Scientist: The target is sister chromatid cohesion protein DCC1 from Eufriesea mexicana, possibly a single domain of it: MESWRIGTPEKMEPKGEYLSGIAYITWNNLTMTKEVVSFTEADLSNDINERFNQLFKAKNKWTVQEITPYLINLTTHRMNVNALLTKYARCSVINGIKYYNSKHGK

The starting minibinder is: SLLYLKRKKRVLSLKKEILETLASGERYPIDETNPLQMMALFAVKPGFDYSEKEFNSYAKSFEAYADYVIKKNQ

Folding the sequences together gives this model.
């Protein structure tokens, strides 16, 4: 029978979407721990190209849930978060999970 | 309950510590085996406040998560 989903231990792991555009979560290989890293949406450029540059400099790849707080304030009635990602980022799928990364693969 | 109030005070103190560390530009290491720290991290979102019922429910969930992390890393 399928397991219950609410309260399962895997669902309680720390996720960046809970940090509302003030930080992201990353793995630190030196300390072997997860860390919360300050990264504030309000400090990012209002120029969409520069903002994506800043985003991918901070973290190589983002899920839609992780990146949304950093894009929502640049959306318009005609361009939502998914449209911005389609235009300014490259999508890849790794183990069934969709990630967004820089179009500039240099 | 006295346990709830004591834990709530600790969670609020941890939330302040997390936010102050992030404001200074420093990294905050996560201890996934500390249920109250995990609750504080989840509550960093602006406007979020646990009701007593939610608090007690999440505390039990993060206690189970701590056990899961310990066993997974053995």
């Amino acid at each position: 029978m399928e397991s219950w989903r609410i309260g399962t231990p895997e669902k309680m792991e720390p996720k960046g979407e809970y940090l509302s555009g003030i930080a992201y979560i990353t793995w630190n290989n030196l300390t072997m721990t997860k860390e919360v890293v300050s990264f504030t949406e309000a400090d990012l450029s209002n120029d969409i190209n520069e903002r994506f540059n800043q985003l991918f400099k901070a973290k190589n790849k983002w899920t839609v849930q992780e990146i949304t707080p950093y894009l929502i304030n640049l959306t318009t009635h005609r361009m939502n978060v998914n449209a911005l990602l389609t235009k300014y980022a490259r999508c890849s799928v790794i183990n069934g999970i969709k990630y967004y990364n820089s179009k500039h693969g240099k | 309950s006295l346990l709830y109030l004591k834990r709530k005070k600790r969670v609020l103190s941890l939330k302040k510590e997390i936010l102050e560390t992030l404001a200074s530009g420093e990294r905050y290491p996560i201890d996934e085996t500390n249920p109250l720290q995990m609750m504080a991290l989840f509550a960093v979102k602006p406007g979020f406040d646990y009701s007593e019922k939610e608090f007690n429910s999440y505390a039990k969930s993060f206690e189970a998560y701590a056990d899961y992390v310990i066993k997974k890393n053995q």

Colleague: Every structure and effect here comes from a computer prediction, not a measurement.

Scientist: The first round makes p.Tyr28Phe and p.Pro29Ser in a binder strand. Tyr28 pairs its backbone with target Val36, while Pro29 only grazes target Thr33, Lys34 and Glu35. What happens to affinity?

Colleague: It is predicted to rise, making this the incumbent. Phe28 keeps the backbone bond and now packs against Val36, while Ser29 hydrogen-bonds to Thr33. Binder Glu26 also gains a backbone bond to target Ser38. The two strands probably fit together better, though either mutation could be responsible.

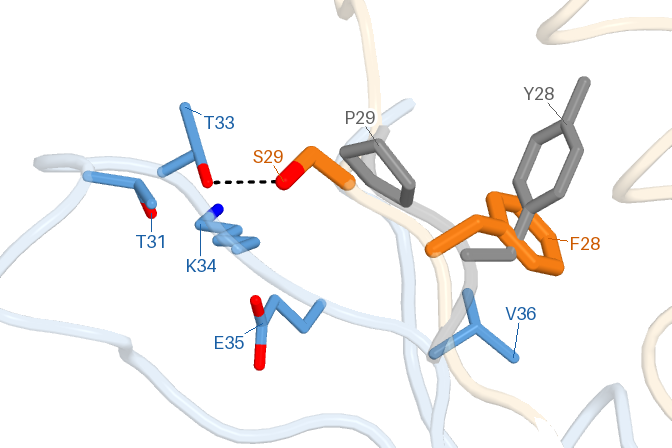
p.Tyr28Phe and p.Pro29Ser beside target Thr33 and Val36, with old side chains gray, new ones orange and target residues blue. Only one of the repeated predictions is pictured each time, with dashes for its possible hydrogen bonds; a bond that most other predictions lack is treated as absent in the text.

Scientist: Binder Phe28 lies against target Val36, and Glu54 has no steady contact. With p.Phe28Tyr and p.Glu54Gln, would the binder hold more firmly?

Colleague: No, less firmly in the prediction, so the incumbent stays. Tyr28 keeps its backbone bond but loses the packing, and binder Glu26's bond to target Ser38 goes. Gln54 makes no lasting contact, so I suspect tyrosine's hydroxyl suits this nonpolar spot poorly.

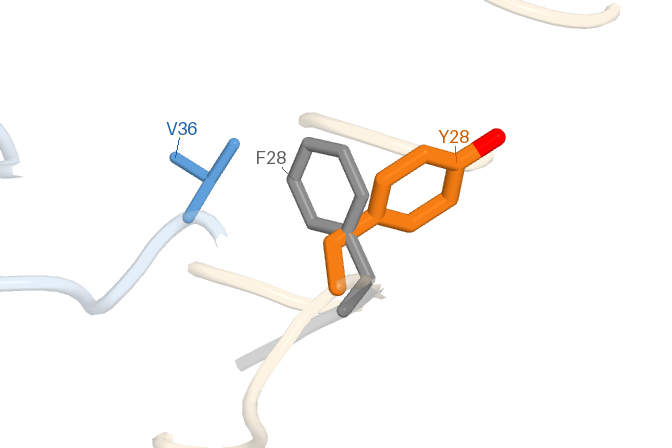
p.Phe28Tyr beside target Val36.

Scientist: Next are p.Leu22Val and p.Glu32Ala. Binder Leu22 touches target Ile22, Ala23, Val36 and Ser38. Glu32 rests on target Pro14 and forms a salt bridge with target Lys34. Is the target bound less tightly?

Colleague: Yes, far less tightly, as modelled. The binder shifts, Val22 no longer reaches Ile22, and Ala32 touches target Trp27 instead of its old partners. Losing the charge pair may matter, but so may the shorter side chain at 22.

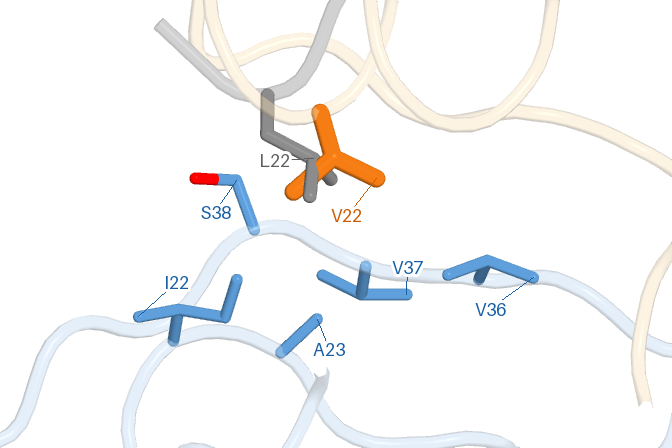
p.Leu22Val beside target Ile22, Ala23, Val36 and Ser38.

Scientist: Back on the incumbent, binder Phe28 has target Val36 and Glu32 has target Lys34. Are p.Phe28Glu and p.Glu32Met a good or bad idea?

Colleague: A bad one, with a large drop in predicted binding. The binder slides, so that Glu28's backbone pairs with target Ser38 and Met32's with Lys34. The strand seems to slip out of register, having lost both a hydrophobic contact and the salt bridge.

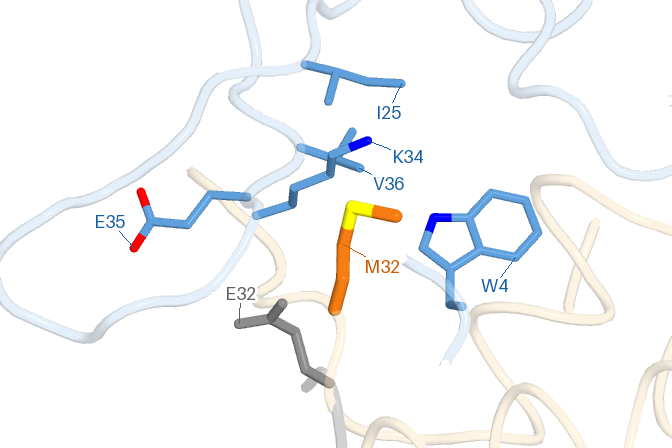
p.Glu32Met near target Lys34, Glu35 and Val36, with the old binder overlaid on the new pose.

Scientist: In the binder's third helix, Ser61 touches target Met12 and Tyr68 touches target Pro9. Should p.Ser61Lys and p.Tyr68Met be avoided?

Colleague: Not necessarily. They are predicted to be about neutral, and the incumbent stays. Lys61 still meets Met12, while Met68 has no steady partner. The ring at 68 may contribute little.

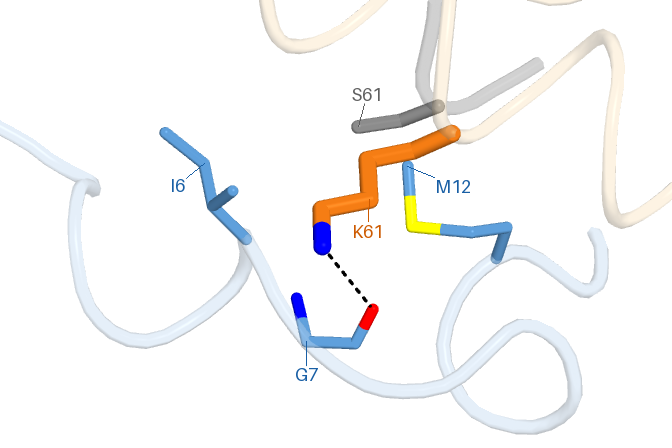
p.Ser61Lys near target Ile6 and Met12.

Scientist: Binder Ile30, in a loop, packs against target Pro14, Ile25, Lys34 and Val36. Leu41, in the second helix, also meets Val36. Does binding rise after p.Ile30Val and p.Leu41Met?

Colleague: No, computed binding falls. Val30 keeps only its packing and backbone bond with Lys34, and Met41 merely brushes the target. Valine is just one carbon smaller, but that may leave this hydrophobic patch underfilled. Met41 could share the blame.

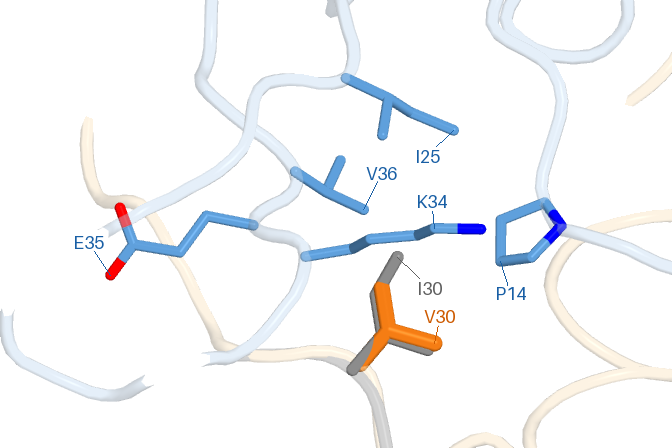
p.Ile30Val among target Pro14, Ile25, Lys34 and Val36.

Scientist: Binder Arg27 forms a salt bridge with target Glu35 and leans on target Val37, and Met38 touches target Pro14. What do p.Arg27Met and p.Met38Ala do to affinity?

Colleague: They are expected to reduce it. Met27 lies against Glu35 and Val37 but has no charge to pair, and Ala38 falls short of Pro14. Either loss could explain the drop.

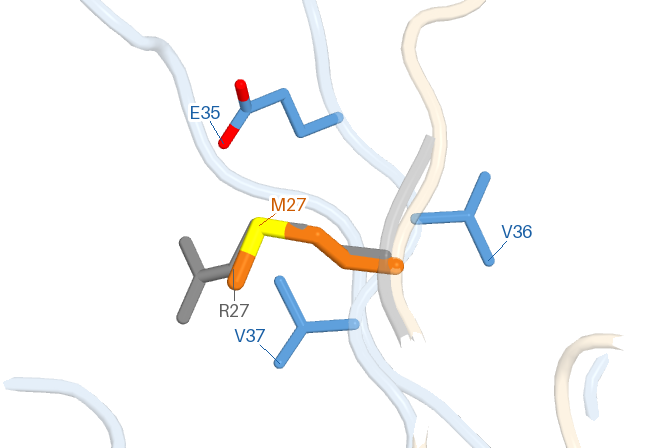
p.Arg27Met beside target Glu35 and Val37.

Scientist: Binder Glu26 bonds to target Ser38 through its backbone, and Tyr65 covers target Pro9, Met12 and Glu13. Would p.Glu26Tyr and p.Tyr65Ile give a firmer hold?

Colleague: No, a weaker one is predicted. Tyr26 loses the bond, Ile65 has no steady contact, and binder Ile30 and Glu32 both leave target Pro14. A short, branched side chain probably cannot span the surface the ring covers, though position 26 may also count.

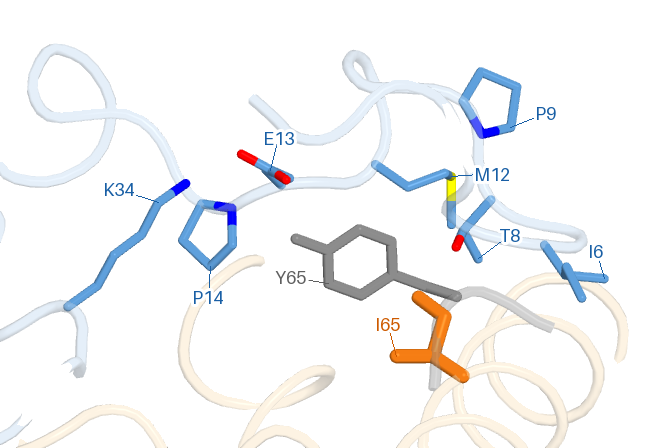
p.Tyr65Ile near target Pro9, Met12, Glu13 and Pro14.

Scientist: Now come p.Glu26Gly and p.Asp49Pro, both in binder loops. Glu26 has that backbone bond to target Ser38, and Asp49 has no steady contact. Is the target held less tightly?

Colleague: No, more tightly in the model, and this becomes the incumbent. Gly26 keeps the bond, Pro49 stays clear of the target, and binder Lys45 now touches target Tyr18. The contacts explain little. Glycine may ease the turn, or proline may stiffen its loop.

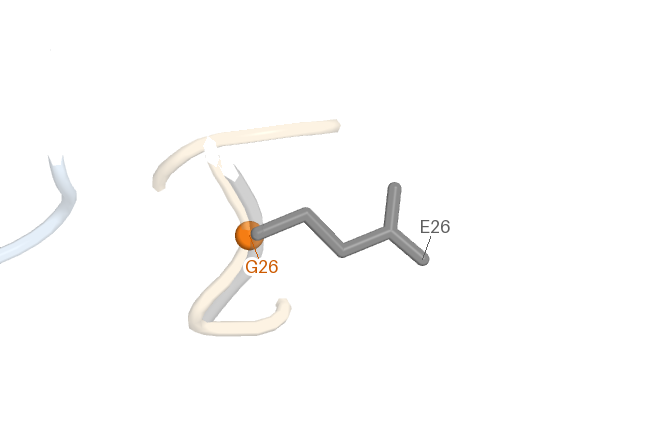
p.Glu26Gly, with no target residue near enough to be drawn.

Scientist: Binder Gly25 grazes target Ser38, and Gly26 bonds to it. What about p.Gly25Ala with p.Gly26Ala, good idea or bad?

Colleague: Bad, as predicted binding drops sharply. Ala26 keeps the bond, but the binder shifts, losing contacts with target Pro9, Pro14 and Tyr18. Since glutamate is tolerated at 26, I suspect position 25 needs backbone angles that favor glycine.

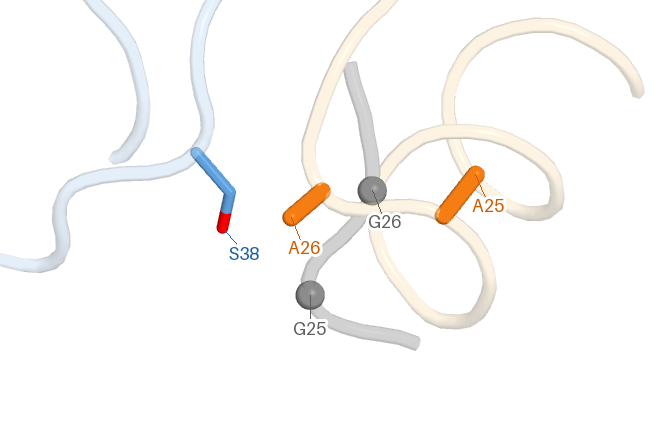
p.Gly25Ala and p.Gly26Ala near target Ser38.

Scientist: In the binder's second helix, Ala43 has no steady contact and Val44 touches target Leu19. Should we avoid p.Ala43Pro and p.Val44Ile?

Colleague: Not necessarily, since computed binding is about level, but the incumbent stays. The pose changes, with Pro43 and binder Lys15 and Leu19 meeting target Tyr18, while Ile44 only skims target Met12 and Glu13. Binder Ile30 and Glu32 leave target Pro14, so gains and losses may cancel.

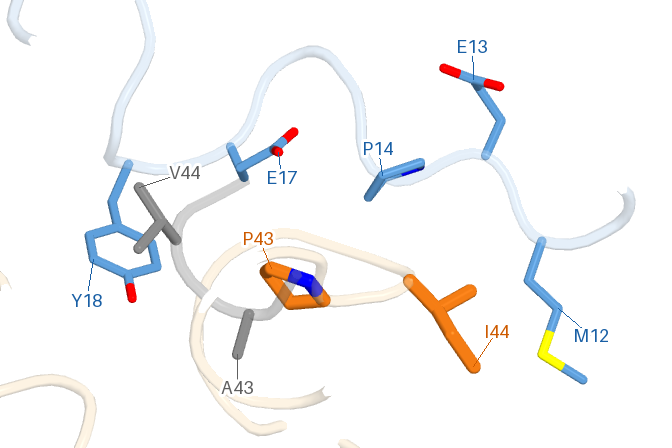
p.Ala43Pro and p.Val44Ile near target Met12, Glu13 and Tyr18, with the old binder overlaid on the new pose.

Scientist: Binder Ser29 hydrogen-bonds to target Thr33, and Ser61 touches target Met12. Tell me whether binding rises after p.Ser29Pro and p.Ser61Leu.

Colleague: No, it is predicted to fall. Pro29 loses the bond, binder Phe28 stops packing on target Val36, and Leu61 hardly reaches Met12. This suggests serine helps seat the strand, although Leu61 clouds the comparison.

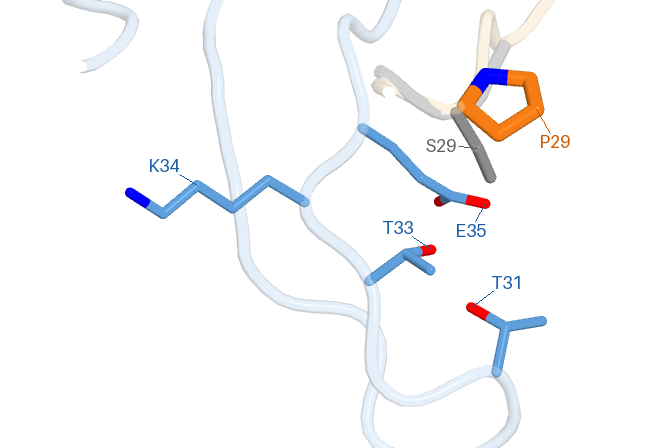
p.Ser29Pro beside target Thr33, Lys34 and Glu35.

Scientist: Binder Glu32 meets target Pro14 and Lys34, and Tyr68 meets target Pro9. How do p.Glu32Trp and p.Tyr68Phe affect affinity?

Colleague: They greatly reduce it in the prediction. Phe68 still touches Pro9. Trp32 lies on target Glu13 and Pro14 without a salt bridge, and binder Ile30 loses Pro14. Alanine, methionine and tryptophan at 32 all accompany large drops, which points to the charge pair, though none is tested alone.

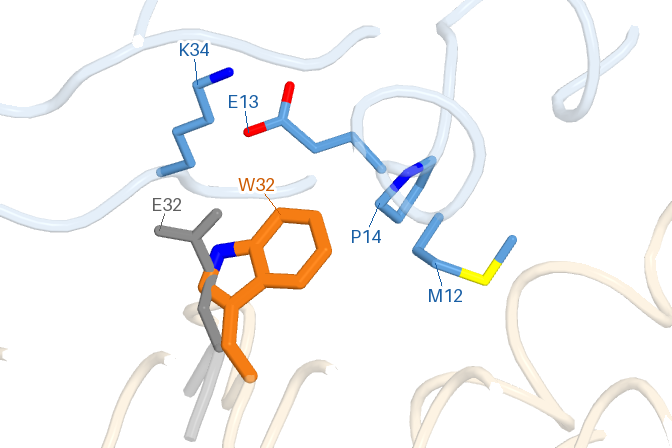
p.Glu32Trp near target Glu13, Pro14 and Lys34.

Scientist: Binder Ile30 sits among target Pro14, Ile25, Lys34 and Val36, and Val44 touches target Leu19. With p.Ile30Ala and p.Val44Lys, would the hold be firmer?

Colleague: No, it is predicted to be much weaker, and the binder has no reliable placement from which to read contacts. Alanine may leave a cavity, and lysine brings a charge to a hydrophobic contact.

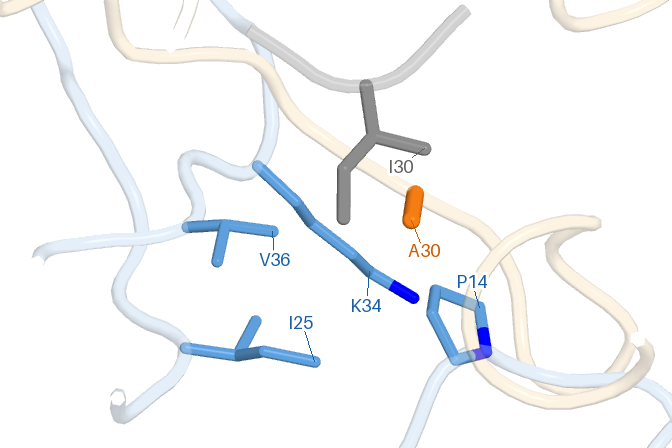
p.Ile30Ala near target Pro14, Ile25, Lys34 and Val36, with the variant overlaid on the earlier pose.

Scientist: In the binder's second helix, Lys45 touches target Tyr18 and Pro46 has no steady contact. Is binding looser after p.Lys45Val and p.Pro46Asn?

Colleague: No, it is modelled as tighter, giving a new incumbent. Val45 packs against Tyr18 and target Trp4, and Asn46 hydrogen-bonds to Trp4's backbone. Binder Met38 and Leu41 also meet Trp4, and Phe42 reaches target Arg5. Enclosing the tryptophan probably outweighs the packing that binder Leu22 and Ile30 lose on the target's strands.

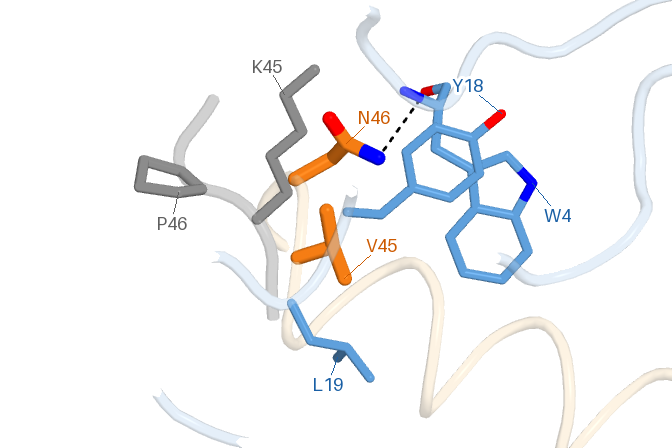
p.Lys45Val and p.Pro46Asn beside target Trp4 and Tyr18.

Scientist: Binder Gly25 grazes target Ser38, and Ile30 now packs on target Pro14, Lys34 and Val36. Are p.Gly25Val and p.Ile30Ala a good or bad idea?

Colleague: Bad, with far weaker predicted binding and no trustworthy pose. Both positions figure in earlier large drops, so a strained turn, a cavity or both could be the cause.

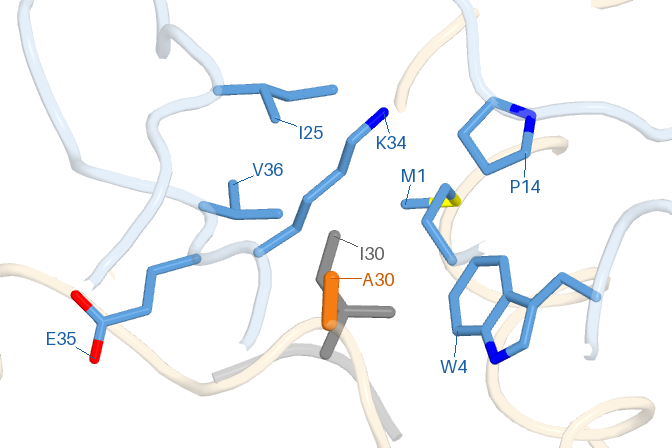
p.Ile30Ala near target Trp4, Pro14, Lys34 and Val36.

Scientist: Which design comes out best overall?

Colleague: The one carrying p.Glu26Gly, p.Tyr28Phe, p.Pro29Ser, p.Lys45Val, p.Pro46Asn and p.Asp49Pro. Its modelled interface is confident, and it is predicted to bind far better than the start.

Its sequence is: SLLYLKRKKRVLSLKKEILETLASGGRFSIDETNPLQMMALFAVVNGFPYSEKEFNSYAKSFEAYADYVIKKNQ

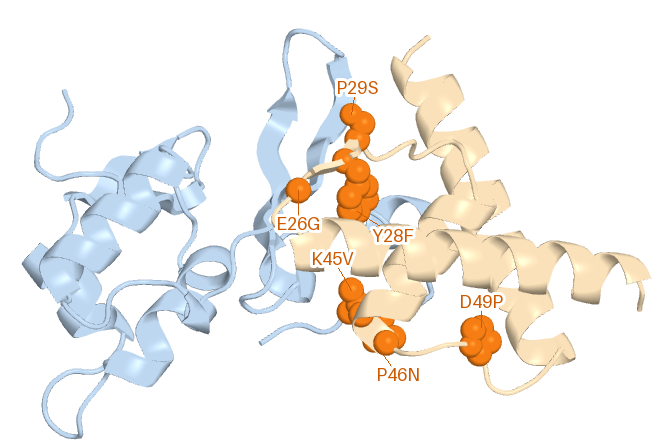
The final complex, with the target pale blue, the binder pale orange and side chains that differ from the start as orange spheres.

Scientist: So what does this target want from a binder?

Colleague: The predictions favor backbone pairing along the target's Lys34 to Ser38 strand. On the binder, that goes with glycines at 25 and 26, phenylalanine at 28 against target Val36, and serine at 29 bonding to target Thr33. Isoleucine at 30 fills the space by target Pro14 and Val36. Opposite charges flank this stretch, with binder Arg27 meeting target Glu35 and binder Glu32 meeting target Lys34.

They also favor hydrophobic side chains at binder positions 38, 41, 42 and 45 around target Trp4, asparagine at 46 for its backbone, and a broad ring at 65 over target Pro9 and Met12. Positions 61 and 68 look more forgiving.

They argue against shrinking binder Ile30, replacing Gly25, putting a polar group at 28 or removing either salt bridge. Because the mutations come in pairs, each residue's share remains an inference.